Researcher: The target is a diguanylate cyclase, possibly just one domain of it, with this sequence: MNHIEHFKIMALYNQRMNCQLVTAAKTLNNSQLIEDKGAFFGSILGTFNHLIIGDMIWLLRFAKHSNRYQALIQLSELPYPTSLDDILYDQLEPLIKVRKQLDQAILDWVKYEAQEADFHRTLTYSNTKSEVSEREFSELVSHMFNHQTHHRGQVSTLFSQLGVDIGSTDYLLDIPDEKSAG

The starting design is a 63-residue minibinder: MARRRLADQYDFNDEGYSPEEQEYRRRLREQALELFSTPQGYRNLVQFLGSEEDADAFLEKLR

Co-folded model of the target and the binder:
Amino acid sequence: MNHIEHFKIMALYNQRMNCQLVTAAKTLNNSQLIEDKGAFFGSILGTFNHLIIGDMIWLLRFAKHSNRYQALIQLSELPYPTSLDDILYDQLEPLIKVRKQLDQAILDWVKYEAQEADFHRTLTYSNTKSEVSEREFSELVSHMFNHQTHHRGQVSTLFSQLGVDIGSTDYLLDIPDEKSAG
Amino acid sequence: MARRRLADQYDFNDEGYSPEEQEYRRRLREQALELFSTPQGYRNLVQFLGSEEDADAFLEKLR
């Protein structure tokens, strides 16, 4: 499996999981969304904001890796975070709209814009302290998807504590069953 | 300044793309023009690209 094929599966899994979580979030009132439950980012809403922040930071870094990445450069029209624990969206409806926009942009980027050769070179980027890093692009994309799964795990616990079923979290469901396909 | 090197980094040429990819890229160009024509969208593009000069060059290539 090449990087494009692997990241297509990861993008579909990411989109499915985020859709399941925001669907579950629609069953909650605002008090339940904003309550500090002691999670790393406090609340369900705080953790959802952090997931968006992580994607905004990484996807806009990726936008500079190739001039073909038009789906990613368009994300520059969205508000940029001021800190890792910022609350960019304090209301669920705007948050869901941006979450869906990000997930569609990631999927379109992998399906139509990324090329295998792009994953065999490094990306140079700076943090907020002007410290420069240079790392394999494929590993940075893997980091973004791992970051998503990690923090989705944190928020899924908060839903369980409220008795809310978010559906299956199994990555397995996105893996083709070669026995059934024939 | 002899030339605009940052603007030259953004290639909107469709040569070598399949018809499906060309249609996708056309839709993306139309979306970009719509998004970055608003005052807020333009300011965000300027911040991302680093200057109004680079943002204007980027938008000119979309047209």
């Amino acid at each position: 499996m090449n990087h494009i094929e692997h990241f297509k599966i990861m993008a579909l899994y990411n989109q499915r999981m985020n859709c399941q979580l925001v669907t579950a979030a629609k069953t909650l009132n605002n008090s339940q969304l904003i309550e500090d439950k002691g999670a790393f980012f406090g609340s369900i809403l705080g953790t959802f904001n952090h997931l968006i922040i992580g994607d905004m930071i990484w996807l806009l870094r990726f936008a500079k890796h190739s001039n073909r990445y038009q789906a990613l450069i368009q994300l520059s029209e969205l508000p940029y975070p001021t800190s890792l624990d910022d609350i960019l969206y304090d209301q669920l409806e705007p948050l869901i709209k941006v979450r869906k926009q990000l997930d569609q942009a990631i999927l379109d980027w992998v399906k139509y814009e990324a090329q295998e050769a792009d994953f065999h070179r490094t990306l140079t980027y700076s943090n907020t302290k002007s410290e420069v890093s240079e790392r394999e692009f494929s590993e940075l994309v893997s980091h973004m998807f791992n970051h998503q799964t990690h923090h989705r795990g944190q928020v899924s616990t908060l839903f369980s504590q409220l008795g809310v079923d978010i559906g299956s979290t199994d990555y397995l469901l996105d893996i083709p069953d070669e026995k059934s396909a024939g | 300044m002899a030339r605009r090197r940052l603007a030259d980094q953004y290639d909107f040429n469709d040569e070598g793309y399949s018809p499906e990819e060309q249609e996708y890229r056309r839709r993306l160009r139309e979306q970009a023009l719509e998004l970055f024509s608003t005052p807020q969208g333009y300011r965000n593009l300027v911040q991302f690209l680093g200057s109004e000069e680079d943002a204007d060059a980027f938008l000119e290539k979309l047209r």

How does it sit?

Modeller: All structures and binding effects here are computed, and none is a measurement. On the binder's first helix, E20 rests against target Y112, while Y24 lies against D108, Y112 and E113 and hydrogen bonds to E113. Further along, binder L28 meets target Q70, A32 meets Q74, and L35 and F36 cover Q74 and E77. On the second helix, N44 hydrogen bonds to the backbone of target E77, and F48 sits among target L60, A63, K64, I73 and S76. Binder F58, on the third helix, also reaches I73.

Researcher: What happens with Y24→V, F36→S and N44→S?

Modeller: Predicted binding is greatly reduced, and the candidate has no reliable placement on the target. All three side chains shrink, removing two aromatic rings and the groups that hydrogen bonded to target E113 and E77. That probably gives up too much interface, though the replacements cannot be judged separately.

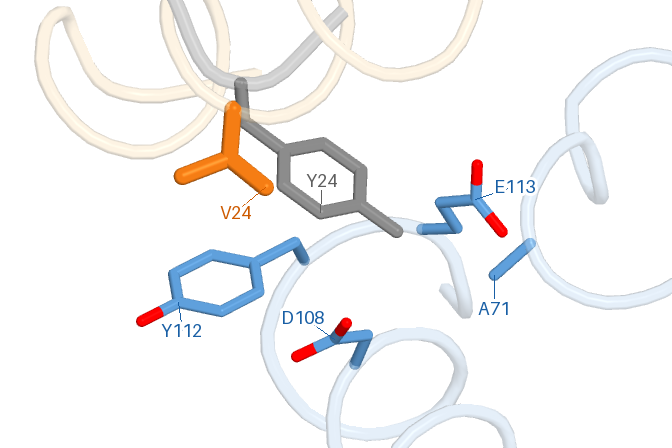
Y24→V near target D108, Y112 and E113, with the old side chain gray, the new one orange and target residues blue. Throughout, dashed lines are the polar contacts of just the one model drawn; the text counts only contacts that most of the models share.

Researcher: And E21→W, Y24→L and F36→D, all on the first helix?

Modeller: Predicted affinity falls sharply, again without a trustworthy pose. Binder E21 only grazed target Y112, and tryptophan adds considerable bulk there. Leucine lacks the ring and hydroxyl of Y24, while aspartate at 36 could put a negative charge beside target E77. Any of these might contribute.

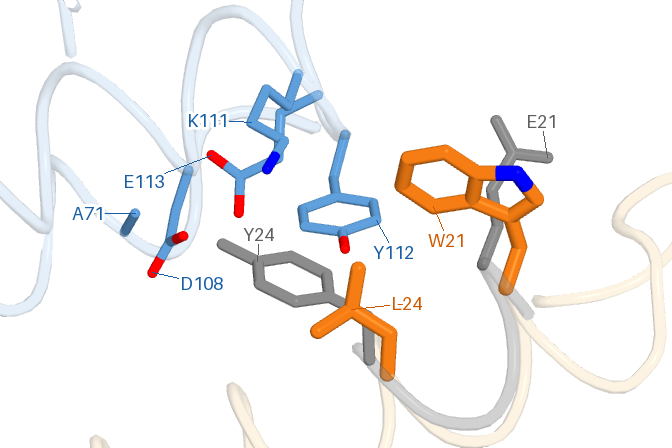
Y24→L and E21→W overlaid on the earlier pose, with target D108, K111, Y112 and E113.

Researcher: What about the consecutive replacements E30→R, Q31→H and A32→Q?

Modeller: They are expected to hurt badly, leaving the binder's position uncertain. Binder E30 had no lasting contact, Q31 brushed target Q74, and A32 sat against it. Glutamine may be too long for the space alanine occupied, but this candidate does not isolate that effect.

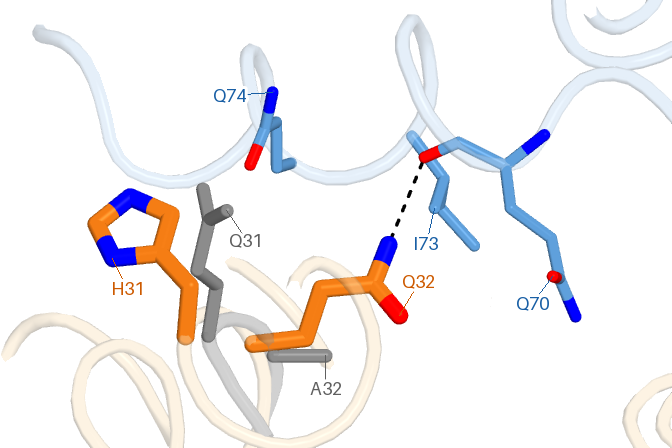
A32→Q and Q31→H beside target Q70, I73 and Q74.

Researcher: How do Q31→T, L35→I and G41→N fare?

Modeller: The set is predicted to weaken binding greatly, and no dependable pose emerges. Of the three, only binder L35 had substantial contact, with target Q74 and E77. Threonine and isoleucine both branch close to the backbone, which may suit the first helix poorly. G41, on the second helix, was not engaging the target, so asparagine there might act through the fold.

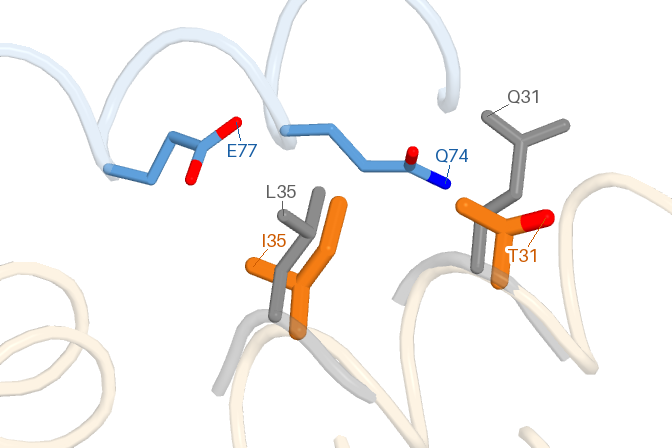
L35→I and Q31→T near target Q74 and E77.

Researcher: Suppose each helix gets one replacement: A32→D, F48→L and F58→M.

Modeller: Predicted affinity drops steeply, with no clear docking position. Binder F48 and F58 both presented flat rings to target I73, and leucine and methionine may fit that surface less well despite being hydrophobic. Aspartate also introduces a charge where A32 met target Q74. The starting design remains the current lead.

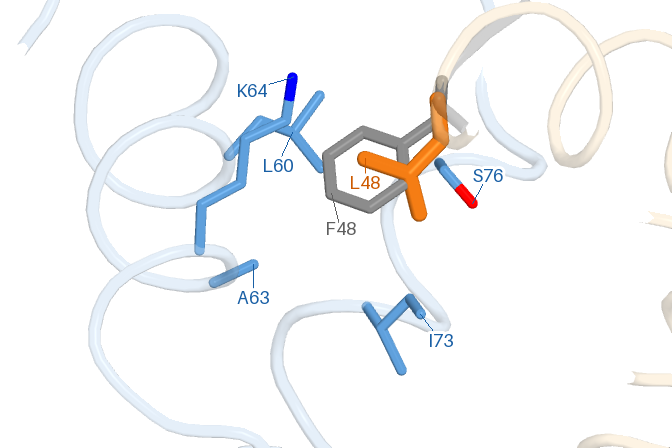
F48→L overlaid on the earlier pose, among target L60, A63, K64, I73 and S76.

Researcher: What comes of Y10→F, E21→Q and F58→Y?

Modeller: Predicted binding is improved, and this becomes the current lead. Binder Q21 lies against target Y112 and hydrogen bonds to the backbone of K111. Its amide can donate a hydrogen bond, which charged glutamate cannot. Y58 keeps the contact with target I73, and F10, in the binder's loop, still only skims N67. That loop also gains contacts with target R68, while Y24 loses its hold on E113. The new Q21 bond is a plausible contributor, but the gain belongs to the set.

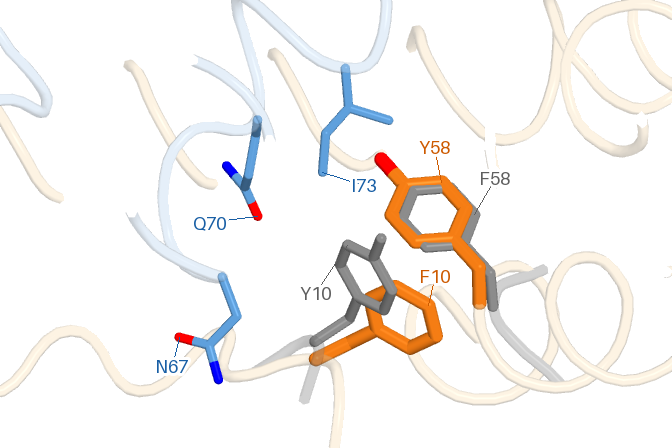
F58→Y and Y10→F with target N67, Q70 and I73.

Researcher: From that design, what do L35→Q, Q40→E and L49→F do?

Modeller: They are expected to hurt considerably. Binder Q35 still meets target Q74 and E77, E40 comes just within reach of P79, and F49 on the second helix gains contact with I73. Several hydrogen bonds to target R68 disappear, although binder Y17 forms one. Making position 35 polar or position 40 acidic may be costly, but the contacts do not settle it.

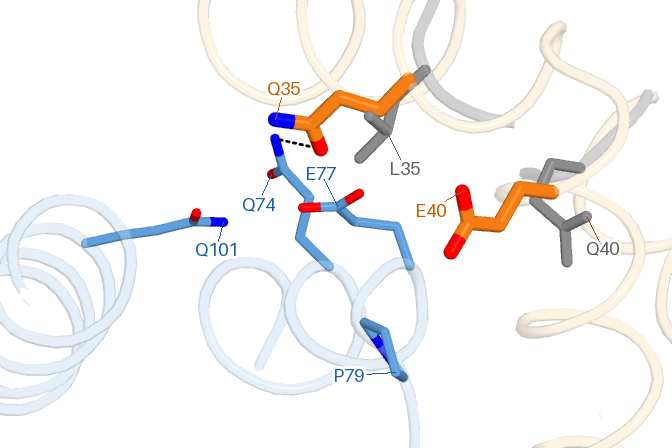
L35→Q and Q40→E near target Q74, E77 and P79.

Researcher: And A7→P with L49→F?

Modeller: Predicted affinity rises, so both carry forward in the current lead. Binder F49 reaches target I73, which leucine did not, plausibly extending the hydrophobic contact. P7 makes no steady contact but may stiffen the loop, which trades backbone hydrogen bonds to target R68 for contacts with S66, N67 and Q115. Neither replacement is isolated, though the result suggests that F49 alone did not cause the previous candidate's loss.

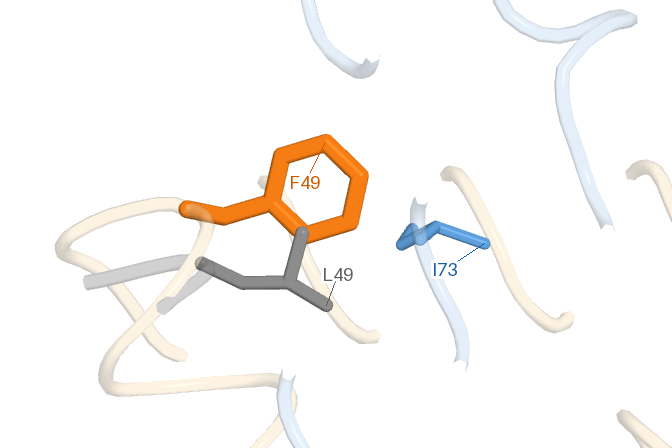
L49→F beside target I73.

Researcher: What about D8→P alone, next door in the loop?

Modeller: Predicted binding is essentially unchanged, and D8 stays. The aspartate touched target S66 and formed a salt bridge with R121, whereas proline only rests against R121. The salt bridge therefore seems dispensable, or proline's rigidity compensates for it.

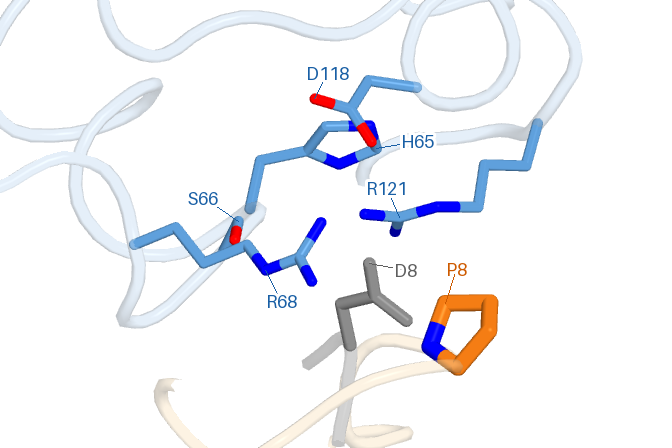
D8→P near target S66, R68 and R121.

Researcher: What does F48→A do on the second helix?

Modeller: It is predicted to weaken binding. Alanine keeps the backbone hydrogen bond to target K64 but loses the ring's contacts with L60, A63, K64 and I73. Neighbours shift too, with binder Y58 leaving I73 for N67. As a single replacement, it is good evidence that this largely hydrophobic patch favors more than a methyl group.

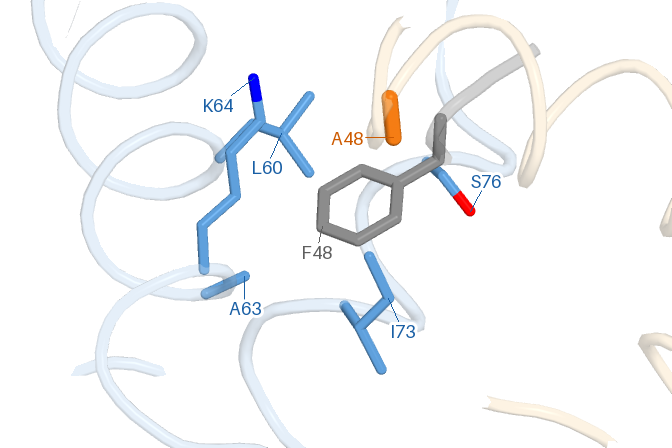
F48→A among target L60, A63, K64, I73 and S76.

Researcher: How does L35→Q do when paired with N44→Q?

Modeller: Predicted affinity falls. Binder Q35 makes only glancing contact with target Q74, S76 and E77, and the longer Q44 touches E77 without the hydrogen bond asparagine made. Both candidates containing Q35 fare worse, which hints that leucine's nonpolar surface suits this spot, although each has other replacements.

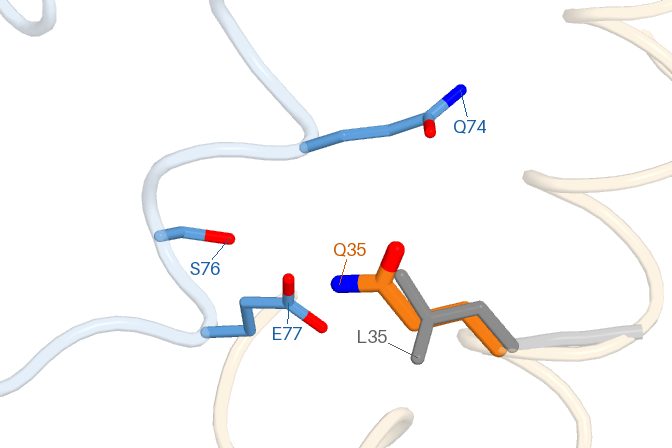
L35→Q beside target Q74, S76 and E77.

Researcher: And R5→A with F49→I?

Modeller: The pair is expected to hurt. In the loop, binder R5 lightly touched target R121, T122, T124 and E134, and alanine loses those contacts. I49 fails to reach target I73, just as the original leucine did. This fits a benefit from the longer aromatic side chain, though losing the arginine may also matter.

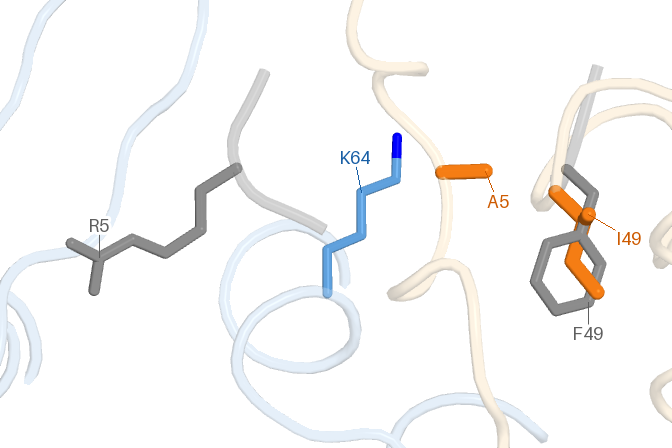
R5→A and F49→I, with the earlier binder overlaid on the new pose and target K64 shown.

Researcher: What is the effect of Y24→V with N44→H?

Modeller: Predicted binding is greatly reduced, and the pose becomes unreliable. Valine cannot offer tyrosine's broad face to target D108, Y112 and E113, and histidine may not reproduce the hydrogen bond from binder N44 to target E77. Every candidate that replaces Y24 loses a dependable pose, though none changes it alone.

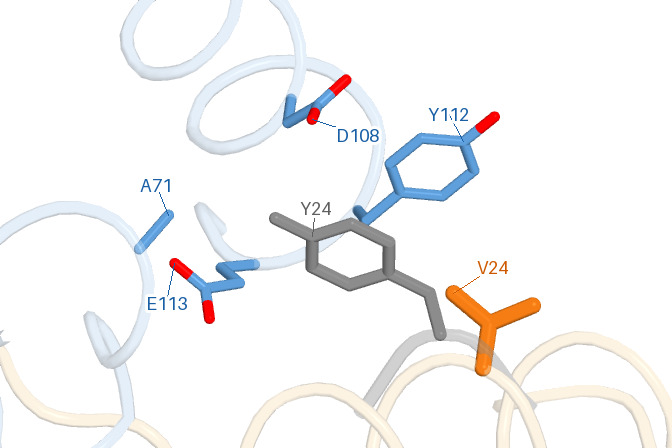
Y24→V overlaid on the earlier pose, with target A71, D108, Y112 and E113.

Researcher: What about Q21→D and Y58→F?

Modeller: Predicted affinity falls a long way. Binder D21 still touches target Y112 but loses the hydrogen bond to the K111 backbone. F58 retains target I73 and adds N67, while the loop loses hydrogen bonds to R68 and Q115. An acid at 21, as in the starting design, may suit this neighbourhood poorly, with target D108 and E113 nearby. The missing hydroxyl at 58 could also contribute.

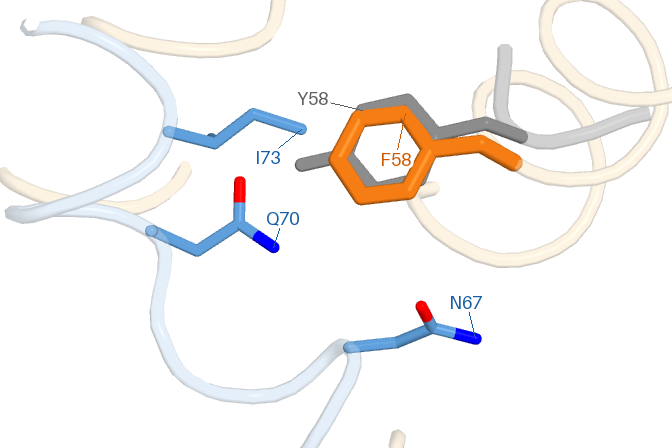
Y58→F with target N67, Q70 and I73.

Researcher: How about F10→Y and F36→V?

Modeller: Predicted binding stays about level, so the current lead stands. Binder position 10 loses contact with target N67, and position 36 with Q74, while R25 gains a backbone hydrogen bond to Q70 and Y58 picks up N67. Neither phenylalanine seems essential, so the earlier losses involving position 36 cannot simply be blamed on removing its ring.

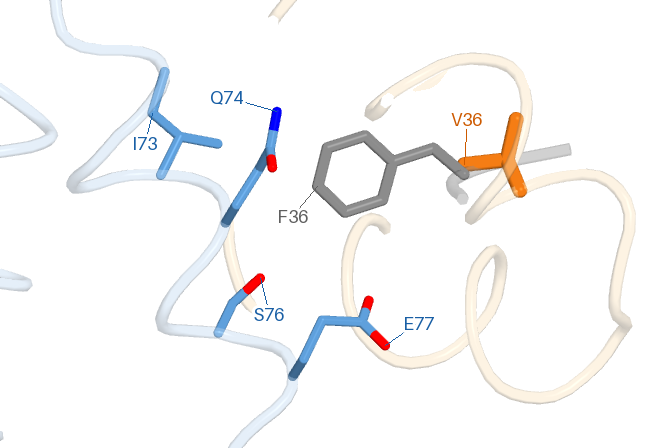
F36→V near target I73, Q74, S76 and E77.

Researcher: What does A32→S do on the first helix?

Modeller: It is predicted to strengthen binding and becomes the current lead. In the preceding lead, alanine only brushed target Q70 and Q74, whereas serine hydrogen bonds to Q74. Binder L28 trades its backbone hydrogen bond to Q74 for packing against A71 and Q74, and R25 gains a backbone bond to Q70. A small, neutral hydroxyl seems to fit here, whereas glutamine and aspartate appear only in combinations that fare badly.

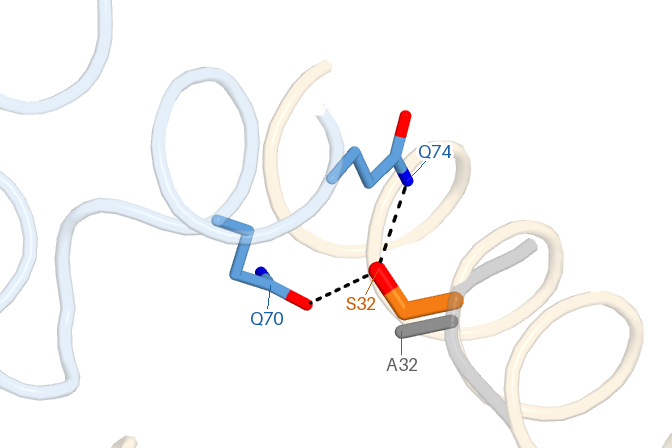
A32→S beside target Q70 and Q74.

Researcher: Which design is best overall?

Modeller: That one, carrying A7→P, Y10→F, E21→Q, A32→S, L49→F and F58→Y. Its predicted binding is far better than at the start, and its interface is modelled with confidence. Its sequence is: MARRRLPDQFDFNDEGYSPEQQEYRRRLREQSLELFSTPQGYRNLVQFFGSEEDADAYLEKLR

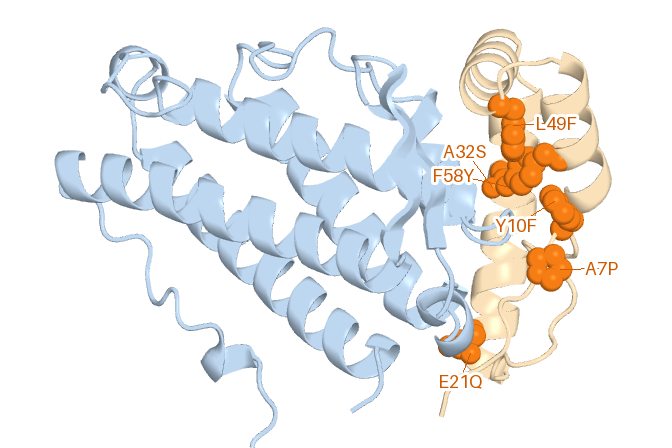
The final complex, with the target pale blue, the binder pale orange and the side chains that differ from the start as orange spheres.

Researcher: So what does this target want from a binder?

Modeller: The predictions favor a large hydrophobic side chain at binder position 48, filling the patch around target L60, A63 and I73, and a small hydrogen-bonding one at 32, facing Q74. Single replacements support both.

Evidence from combinations favors Y24 across target D108, Y112 and E113, a neutral amide at 21 for the K111 backbone, and L35 and N44 beside E77. It also favors Y58 against I73, and F49, although that ring is not among the final design's main contacts. Binder positions 8, 10 and 36 look more tolerant.

The predictions argue against shrinking F48 and, less directly, against smaller aliphatic residues at 24, an acid at 21, bulk or charge at 32, and glutamine at 35.